Engineer: What surface does our nanobody cover on its target, a Dabb family protein from Bacillaceae?

The target: MVEHLTFINFGNEEIEDKKVDLIDKIKAFNNHIPGVIDAQAGENFKEGFDFGISIRFKDKKSFEEYIPHPKHQEVASLLREMEMSDFTVVDFEF

The starting nanobody: QVQLQESGGGLVQAGGSLRLSCAASGTIDFLLLMGWYRQAPGKEREFVAAIHYLGLEMYADSVKGRFTISRDNAKNTVYLQMNSLKPEDTAVYYCAVKLTSRFSGIKPNYWGQGTQVTVSS

Co-folded model of the target and the binder:
């Protein structure tokens, strides 16, 4: 399995409705993207990064096919509109 | 070892557009973050834009809405579309690569030679 973790800071406070839309789109990935086992996203309730995304894939092949997928690109476009100020990504197999 | 080759710089009038390209070559499996920095005479090199191979994009405040970064993962090439250029955009533009998915706190591992962009009023 592959775990894809993304942690994000947003520079703009006036994006709360976009955060809701972002969460809904990510949580729907396992219904639309082959090989996604689970997808979760939410605001950090502690100090650190503002927002977290966790997507679990069946294997590395499914992760590679996710990259060009239209539903992933839709989320990437929404994130562009939300004007991230920082991010980091961790990918690991288990 | 990664080599970076920029192209597309030049002289343009204020309000004009340029498209920069940077092709990466060499013996590397992943180019996680590709991006652009710029240095005006007498100033420190500053961040312009970066893009992760998964499509996450970052922009300096001074270029938001005017510049668009993109990449072609199959070609290991990053592009910078610069619209509505201003005289203050005049600088040497450097392609850069980070072998990490962290945007902040880490300096690029590889740099290009730079391409001159000059915006006349």
């Amino acid at each position: 399995m592959v775990e894809h973790l993304t942690f994000i800071n947003f520079g703009n406070e006036e994006i709360e409705d976009k955060k809701v839309d972002l969460i809904d789109k990510i949580k729907a990935f396992n219904n639309h993207i082959p090989g996604v086992i689970d997808a979760q996203a939410g605001e950090n309730f502690k100090e650190g990064f503002d927002f977290g995304i966790s997507i679990r894939f069946k294997d590395k092949k499914s992760f590679e096919e996710y990259i060009p997928h239209p539903k992933h690109q839709e989320v990437a476009s929404l994130l562009r509109e939300m004007e991230m100020s920082d991010f980091t990504v961790v990918d690991f197999e288990f | 070892q990664v080599q970076l080759q920029e192209s597309g710089g030049g002289l343009v009038q204020a309000g004009g557009s340029l498209r920069l390209s940077c092709a990466a070559s060499g013996t590397i499996d992943f180019l996680l973050l590709m991006g652009w920095y710029r240095q005006a005479p007498g100033k420190e090199r500053e961040f312009v834009a970066a893009i992760h191979y998964l499509g996450l994009e970052m922009y300096a405040d001074s270029v938001k809405g005017r510049f668009t970064i993109s990449r072609d993962n199959a070609k290991n090439t990053v592009y910078l579309q610069m619209n509505s250029l201003k005289p203050e955009d005049t600088a040497v533009y450097y392609c850069a690569v980070k072998l990490t998915s962290r945007f902040s706190g880490i300096k690029p591992n590889y740099w290009g030679q730079g391409t001159q962009v000059t915006v006349s009023s």

Analyst: It covers part of a beta sheet, with neighbouring helices and a loop. All structures and binding changes here are computed predictions, not observations. Numbering is sequential along each chain, not an antibody scheme.

Engineer: The first round makes Y53F and L56S in CDR2. How does it fare?

Analyst: It is far inferior by the score. Originally, Tyr53 rests on target Ile67, and Leu56 on target Met84 and Phe87. The variant has no reliable pose. Serine may leave that greasy patch uncovered, but either mutation could be responsible.

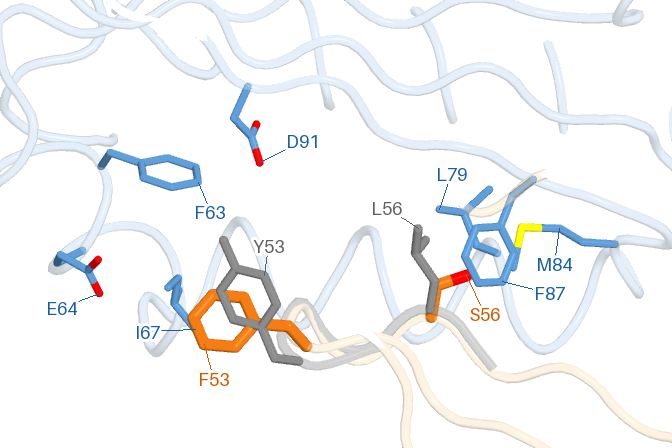
Y53F and L56S overlaid on the earlier pose near target Ile67, Met84 and Phe87, with old side chains gray, new ones orange and target residues blue. In every panel, a dashed line is a polar contact in that particular model; a bond that most other predictions lack is treated as absent in the text.

Engineer: What about E57T in CDR2 with S104R in CDR3?

Analyst: By the score, that pair is inferior. Glu57 had a salt bridge to target Arg80, and Ser104 hydrogen-bonded to target Asp86. Both pairings may suffer, though the new placement is uncertain.

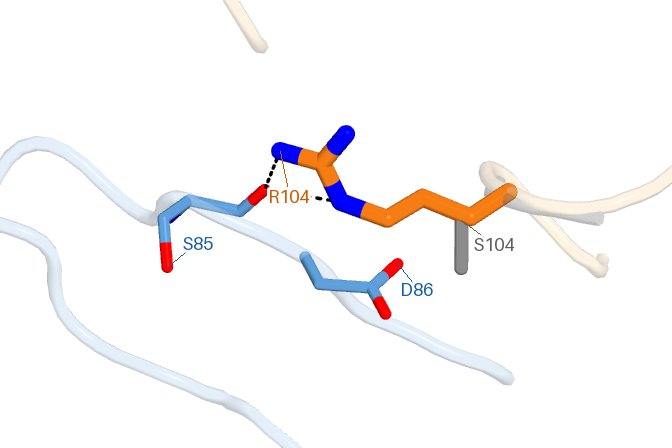
S104R beside target Ser85 and Asp86.

Engineer: And S101D with F103Y, both in CDR3?

Analyst: Far inferior by the score, so the start remains the running best. There, Ser101 touches target Val89, while Phe103 lies on target Asp86 and Phe87, bonding backbone to backbone with the latter. Without a dependable pose, the added charge and added hydroxyl are both suspects.

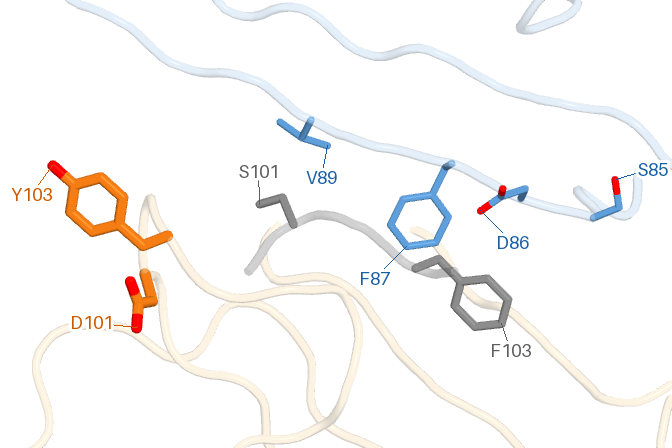
S101D and F103Y overlaid on the earlier pose near target Asp86, Phe87 and Val89.

Engineer: What does L54I do in CDR2?

Analyst: It is superior by the score and becomes the running best. Like leucine, Ile54 touches target His4 and Ile67 and makes a backbone hydrogen bond to target His72. Its contact with target Phe63 drops out, while binder Tyr53 gains a hydrogen bond to target Glu64. Branching nearer the backbone may settle the loop differently.

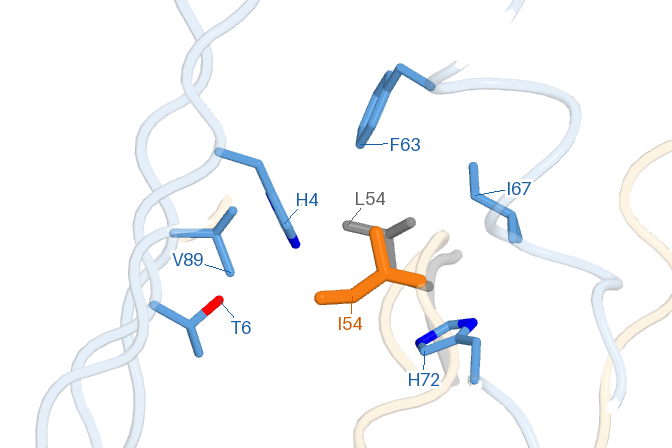
L54I among target His4, Phe63, Ile67 and His72.

Engineer: How about R102E in CDR3?

Analyst: That mutation is far inferior by the score. Arg102 leaned on target Thr88, and the variant cannot be placed with confidence. Glutamate may lack something arginine supplies, perhaps positive charge near the target's acidic strand.

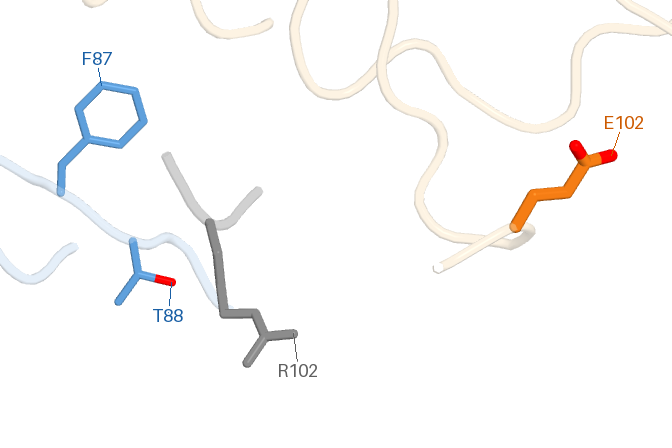
R102E overlaid on the earlier pose near target Phe87 and Thr88.

Engineer: Next door, F103D?

Analyst: The score rates it far inferior. Phenylalanine covered target Asp86 and Phe87, and no trustworthy pose emerges with aspartate. It probably sacrifices nonpolar packing while bringing two acids together.

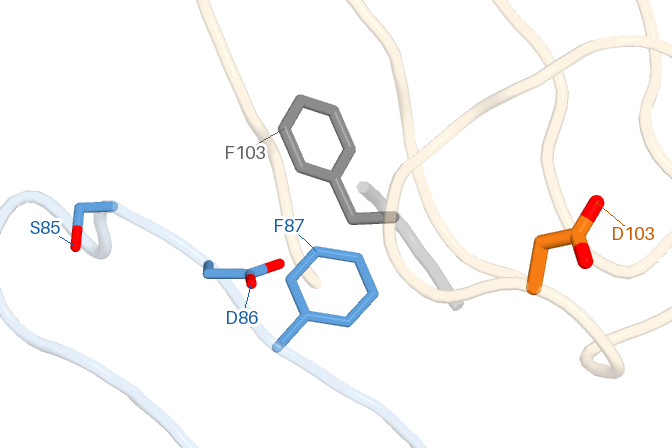
F103D overlaid on the earlier pose near target Asp86 and Phe87.

Engineer: Back in CDR2, what comes of Y53L?

Analyst: A far inferior design by the score. Tyr53 lay against target Glu64 and Ile67, hydrogen-bonding to the glutamate. The new pose is unresolved, but leucine has neither the ring nor the hydroxyl, which plausibly explains the loss.

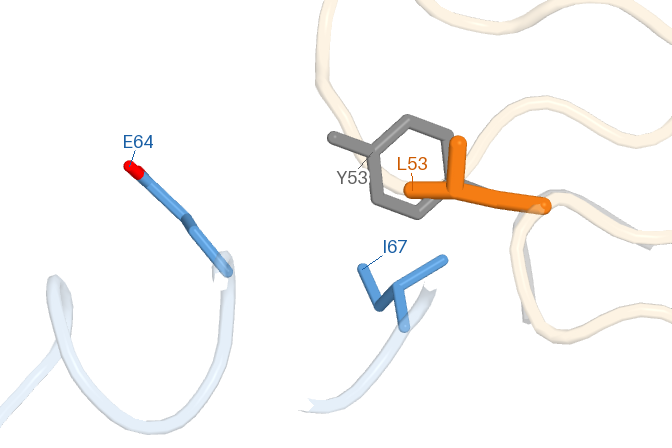
Y53L beside target Glu64 and Ile67.

Engineer: And M58K in that loop?

Analyst: It too is far inferior by the score. Met58 lay across target Met84, Ser85 and Phe87. The variant's placement is unclear, but burying a lysine's charge on this largely nonpolar patch would likely be costly.

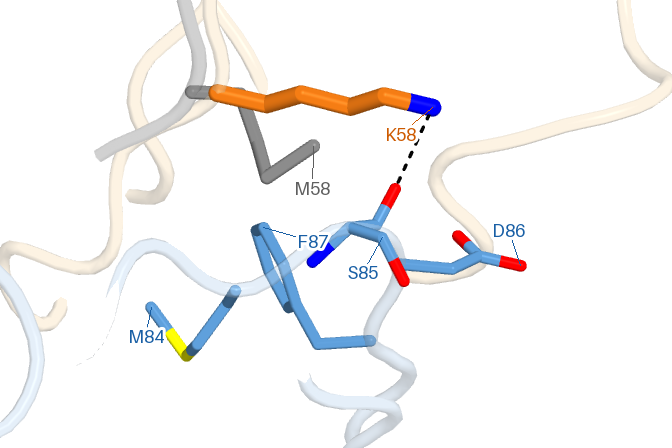
M58K against target Met84, Ser85 and Phe87.

Engineer: What does S104R do alone?

Analyst: By the score it is far inferior to the running best. Ser104 hydrogen-bonded to target Asp86. Arginine could in principle pair with that acid, yet no convincing pose appears, so it may be too long for the spot.

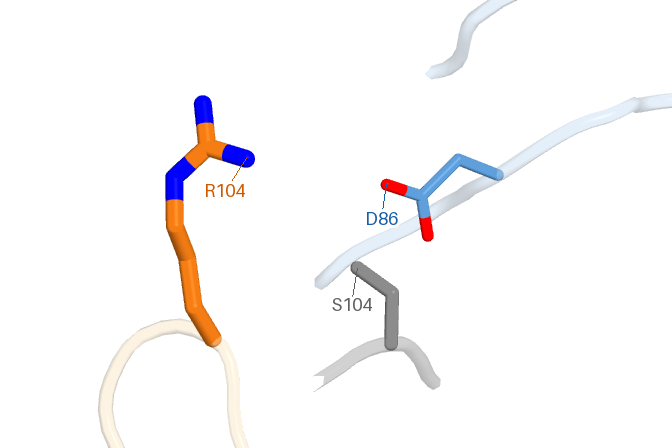
S104R overlaid on the earlier pose near target Asp86.

Engineer: The next round makes L33I in CDR1. What happens?

Analyst: It is far superior by the score, and joins L54I in the running best. Both isomers rest on target Phe87, so the contacts do not explain the gain. A subtler change in fit or loop shape is possible.

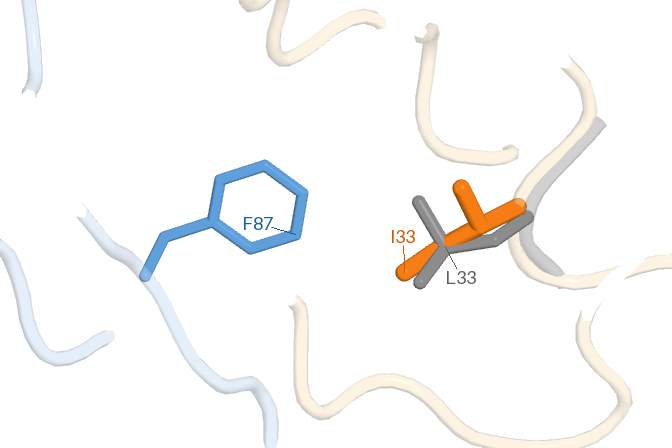
L33I beside target Phe87.

Engineer: How does F103L compare?

Analyst: It is far inferior by the score. Leu103 keeps the packing and backbone bond with target Phe87. Elsewhere, binder Met58 loses target Met84 and Phe87, and binder Tyr53 stops packing against target Glu64. The ring may help seat the wider interface.

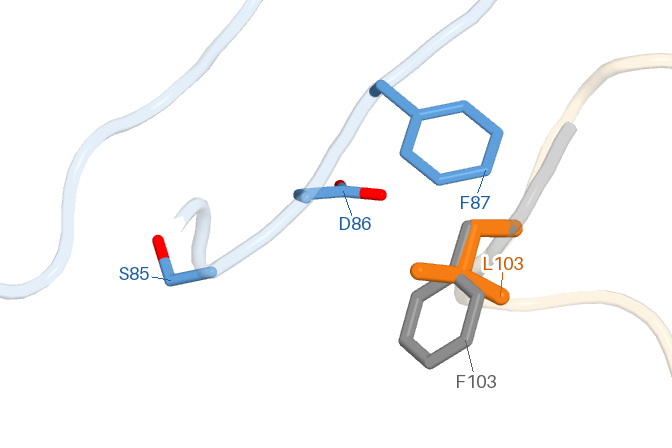
F103L near target Asp86 and Phe87.

Engineer: What about E57W with S101V?

Analyst: Together they are far inferior by the score, with no credible pose. Tryptophan cannot reproduce Glu57's salt bridge to target Arg80, and valine adds a branch where Ser101 met target Val89. Their effects cannot be separated.

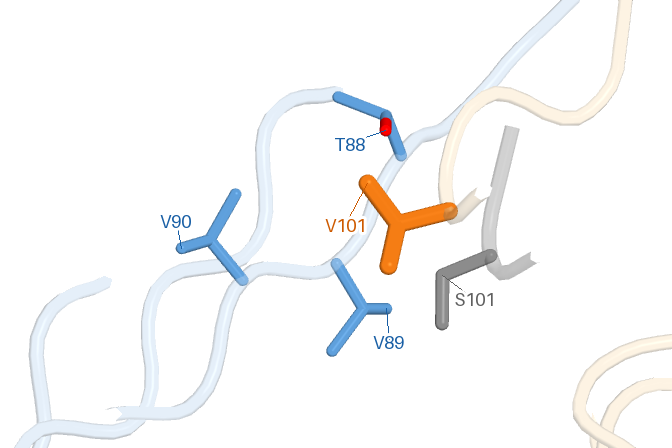
S101V beside target Thr88, Val89 and Val90.

Engineer: And S101T alone?

Analyst: Far inferior by the score. Thr101 still touches target Val89 and adds a hydrogen bond to its backbone. Binder Arg102 gains contacts with target Phe49 and Thr88 and a salt bridge to target Asp86, but binder Ile54 loses target Ile67. Perhaps CDR3 shifts at CDR2's expense; extra contacts need not mean improvement.

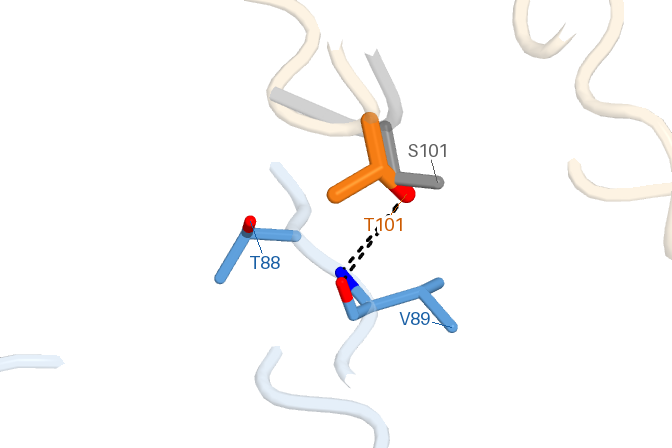
S101T beside target Thr88 and Val89.

Engineer: What follows from I54L with L56I?

Analyst: The result is far inferior by the score. In the running best, Ile54 meets target His4, Phe63 and Ile67, and Leu56 meets target Thr6, Met84 and Phe87. The variant has no settled pose. These are isomer swaps, so shape probably matters, though the reversal at 54 obscures what L56I contributes.

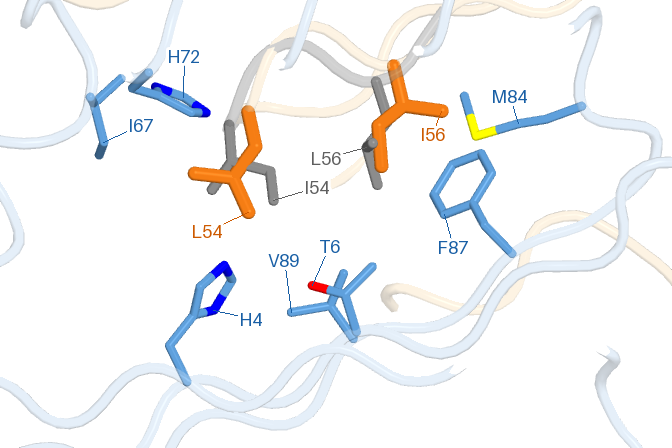
I54L and L56I among target His4, Ile67, Met84 and Phe87.

Engineer: How do Y53W and I54F fare together?

Analyst: The score puts them far inferior. Phe54 keeps isoleucine's contacts and also reaches target Val89 and Asp91, while binder Phe103 gains target Asp86. Trp53, however, only grazes target Ile67 and lacks tyrosine's bond to target Glu64. That loss may outweigh the gains, but neither mutation is isolated.

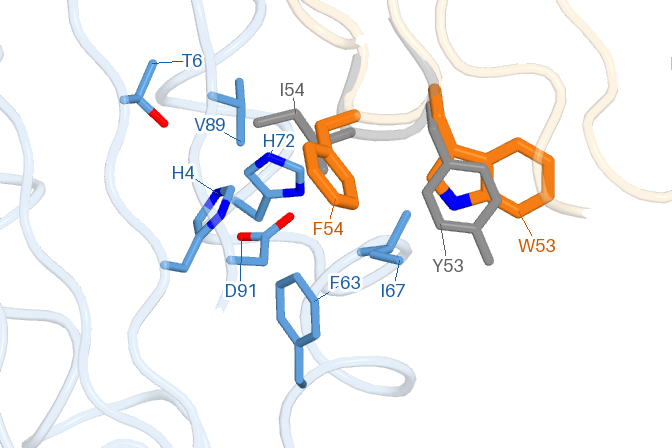
Y53W and I54F among target His4, Ile67, Val89 and Asp91.

Engineer: And M58V with S101D?

Analyst: This pair is superior by the score, and both enter the running best. Val58 keeps methionine's contacts with target Met84, Ser85 and Phe87 but gives up target Asp86, which binder Phe103 now touches. Asp101 stays on target Val89, close to the like charge of target Asp91, and binder Tyr53 loses its packing against target Glu64. These contacts do not explain the gain, and neither mutation can claim it alone.

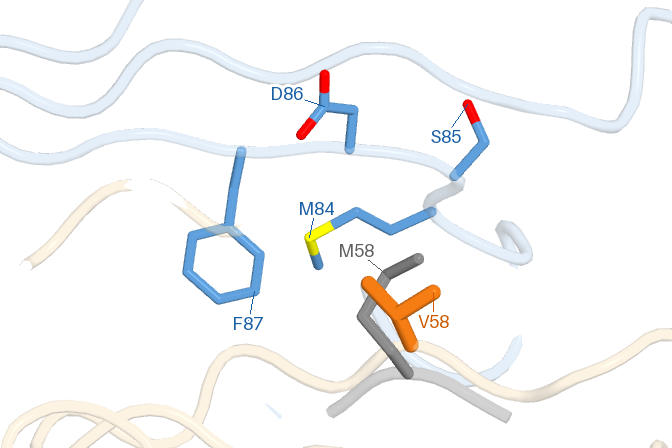
M58V against target Met84, Ser85 and Phe87.

Engineer: What about D101L with S104A?

Analyst: By the score, far inferior. Leu101 trades packing against target Val89 for backbone bonds with target Thr88 and Val89. Ala104 keeps the backbone bond to target Asp86 but loses serine's side-chain bond. Binder Arg102 gains target Phe49 and Asp86, yet in CDR2, Ile54 loses its bond to target His72 and Leu56 leaves target Thr6. Again, one loop may gain at the other's cost.

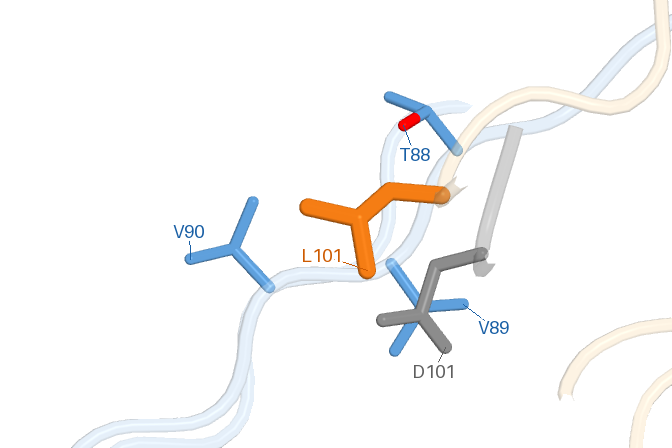
D101L beside target Thr88, Val89 and Val90.

Engineer: How does R102S turn out?

Analyst: It is far inferior by the score, with no reliable pose. Arg102 only brushed target Phe87 and Thr88, so direct contacts explain little. Since glutamate also lost here, arginine may contribute through charge or loop shape.

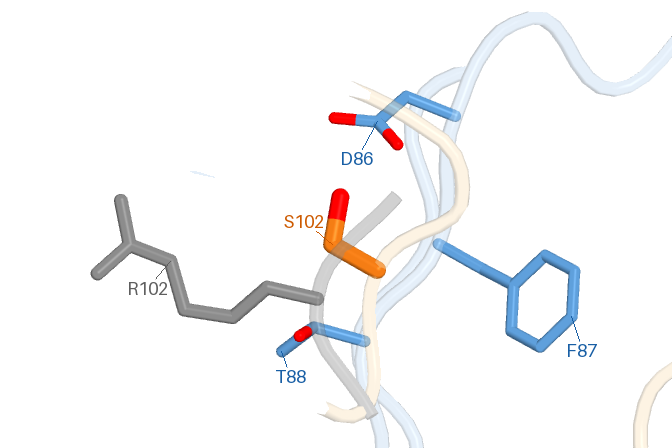
R102S near target Asp86, Phe87 and Thr88.

Engineer: Which design is best overall?

Analyst: The one carrying L33I, L54I, M58V and S101D. It is far superior to the start by the score, and its interface is confidently predicted.

Its sequence: QVQLQESGGGLVQAGGSLRLSCAASGTIDFLLIMGWYRQAPGKEREFVAAIHYIGLEVYADSVKGRFTISRDNAKNTVYLQMNSLKPEDTAVYYCAVKLTDRFSGIKPNYWGQGTQVTVSS

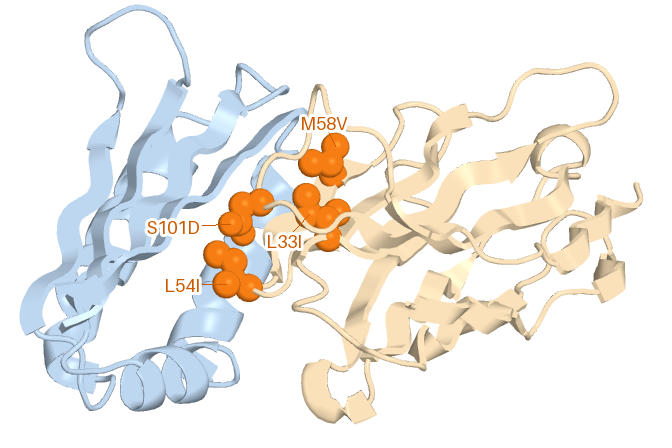
The final complex, with the target pale blue, the binder pale orange and side chains changed from the start as orange spheres.

Engineer: So what does this target want from a binder?

Analyst: The predictions favor nonpolar cover around target Phe87, supplied by binder Ile33, Leu56, Val58 and Phe103 alongside His52, with Phe103 also pairing with the strand's backbone. Toward the helices, they favor binder Ile54 against target His4 and Ile67, and Tyr53 bonding to target Glu64.

The best design also keeps salt bridges from binder Glu57 and Lys64 to target Arg80 and Glu83 respectively, though neither is tested alone. In CDR3, the predictions favor arginine at 102 and a small serine at 104 for target Asp86. Binder Asp101 is supported only together with Val58.

They disfavor lysine at binder position 58, threonine at 101, arginine at 104, and losing the rings at 53 or 103. They also caution against new CDR3 contacts that come with lost CDR2 contacts.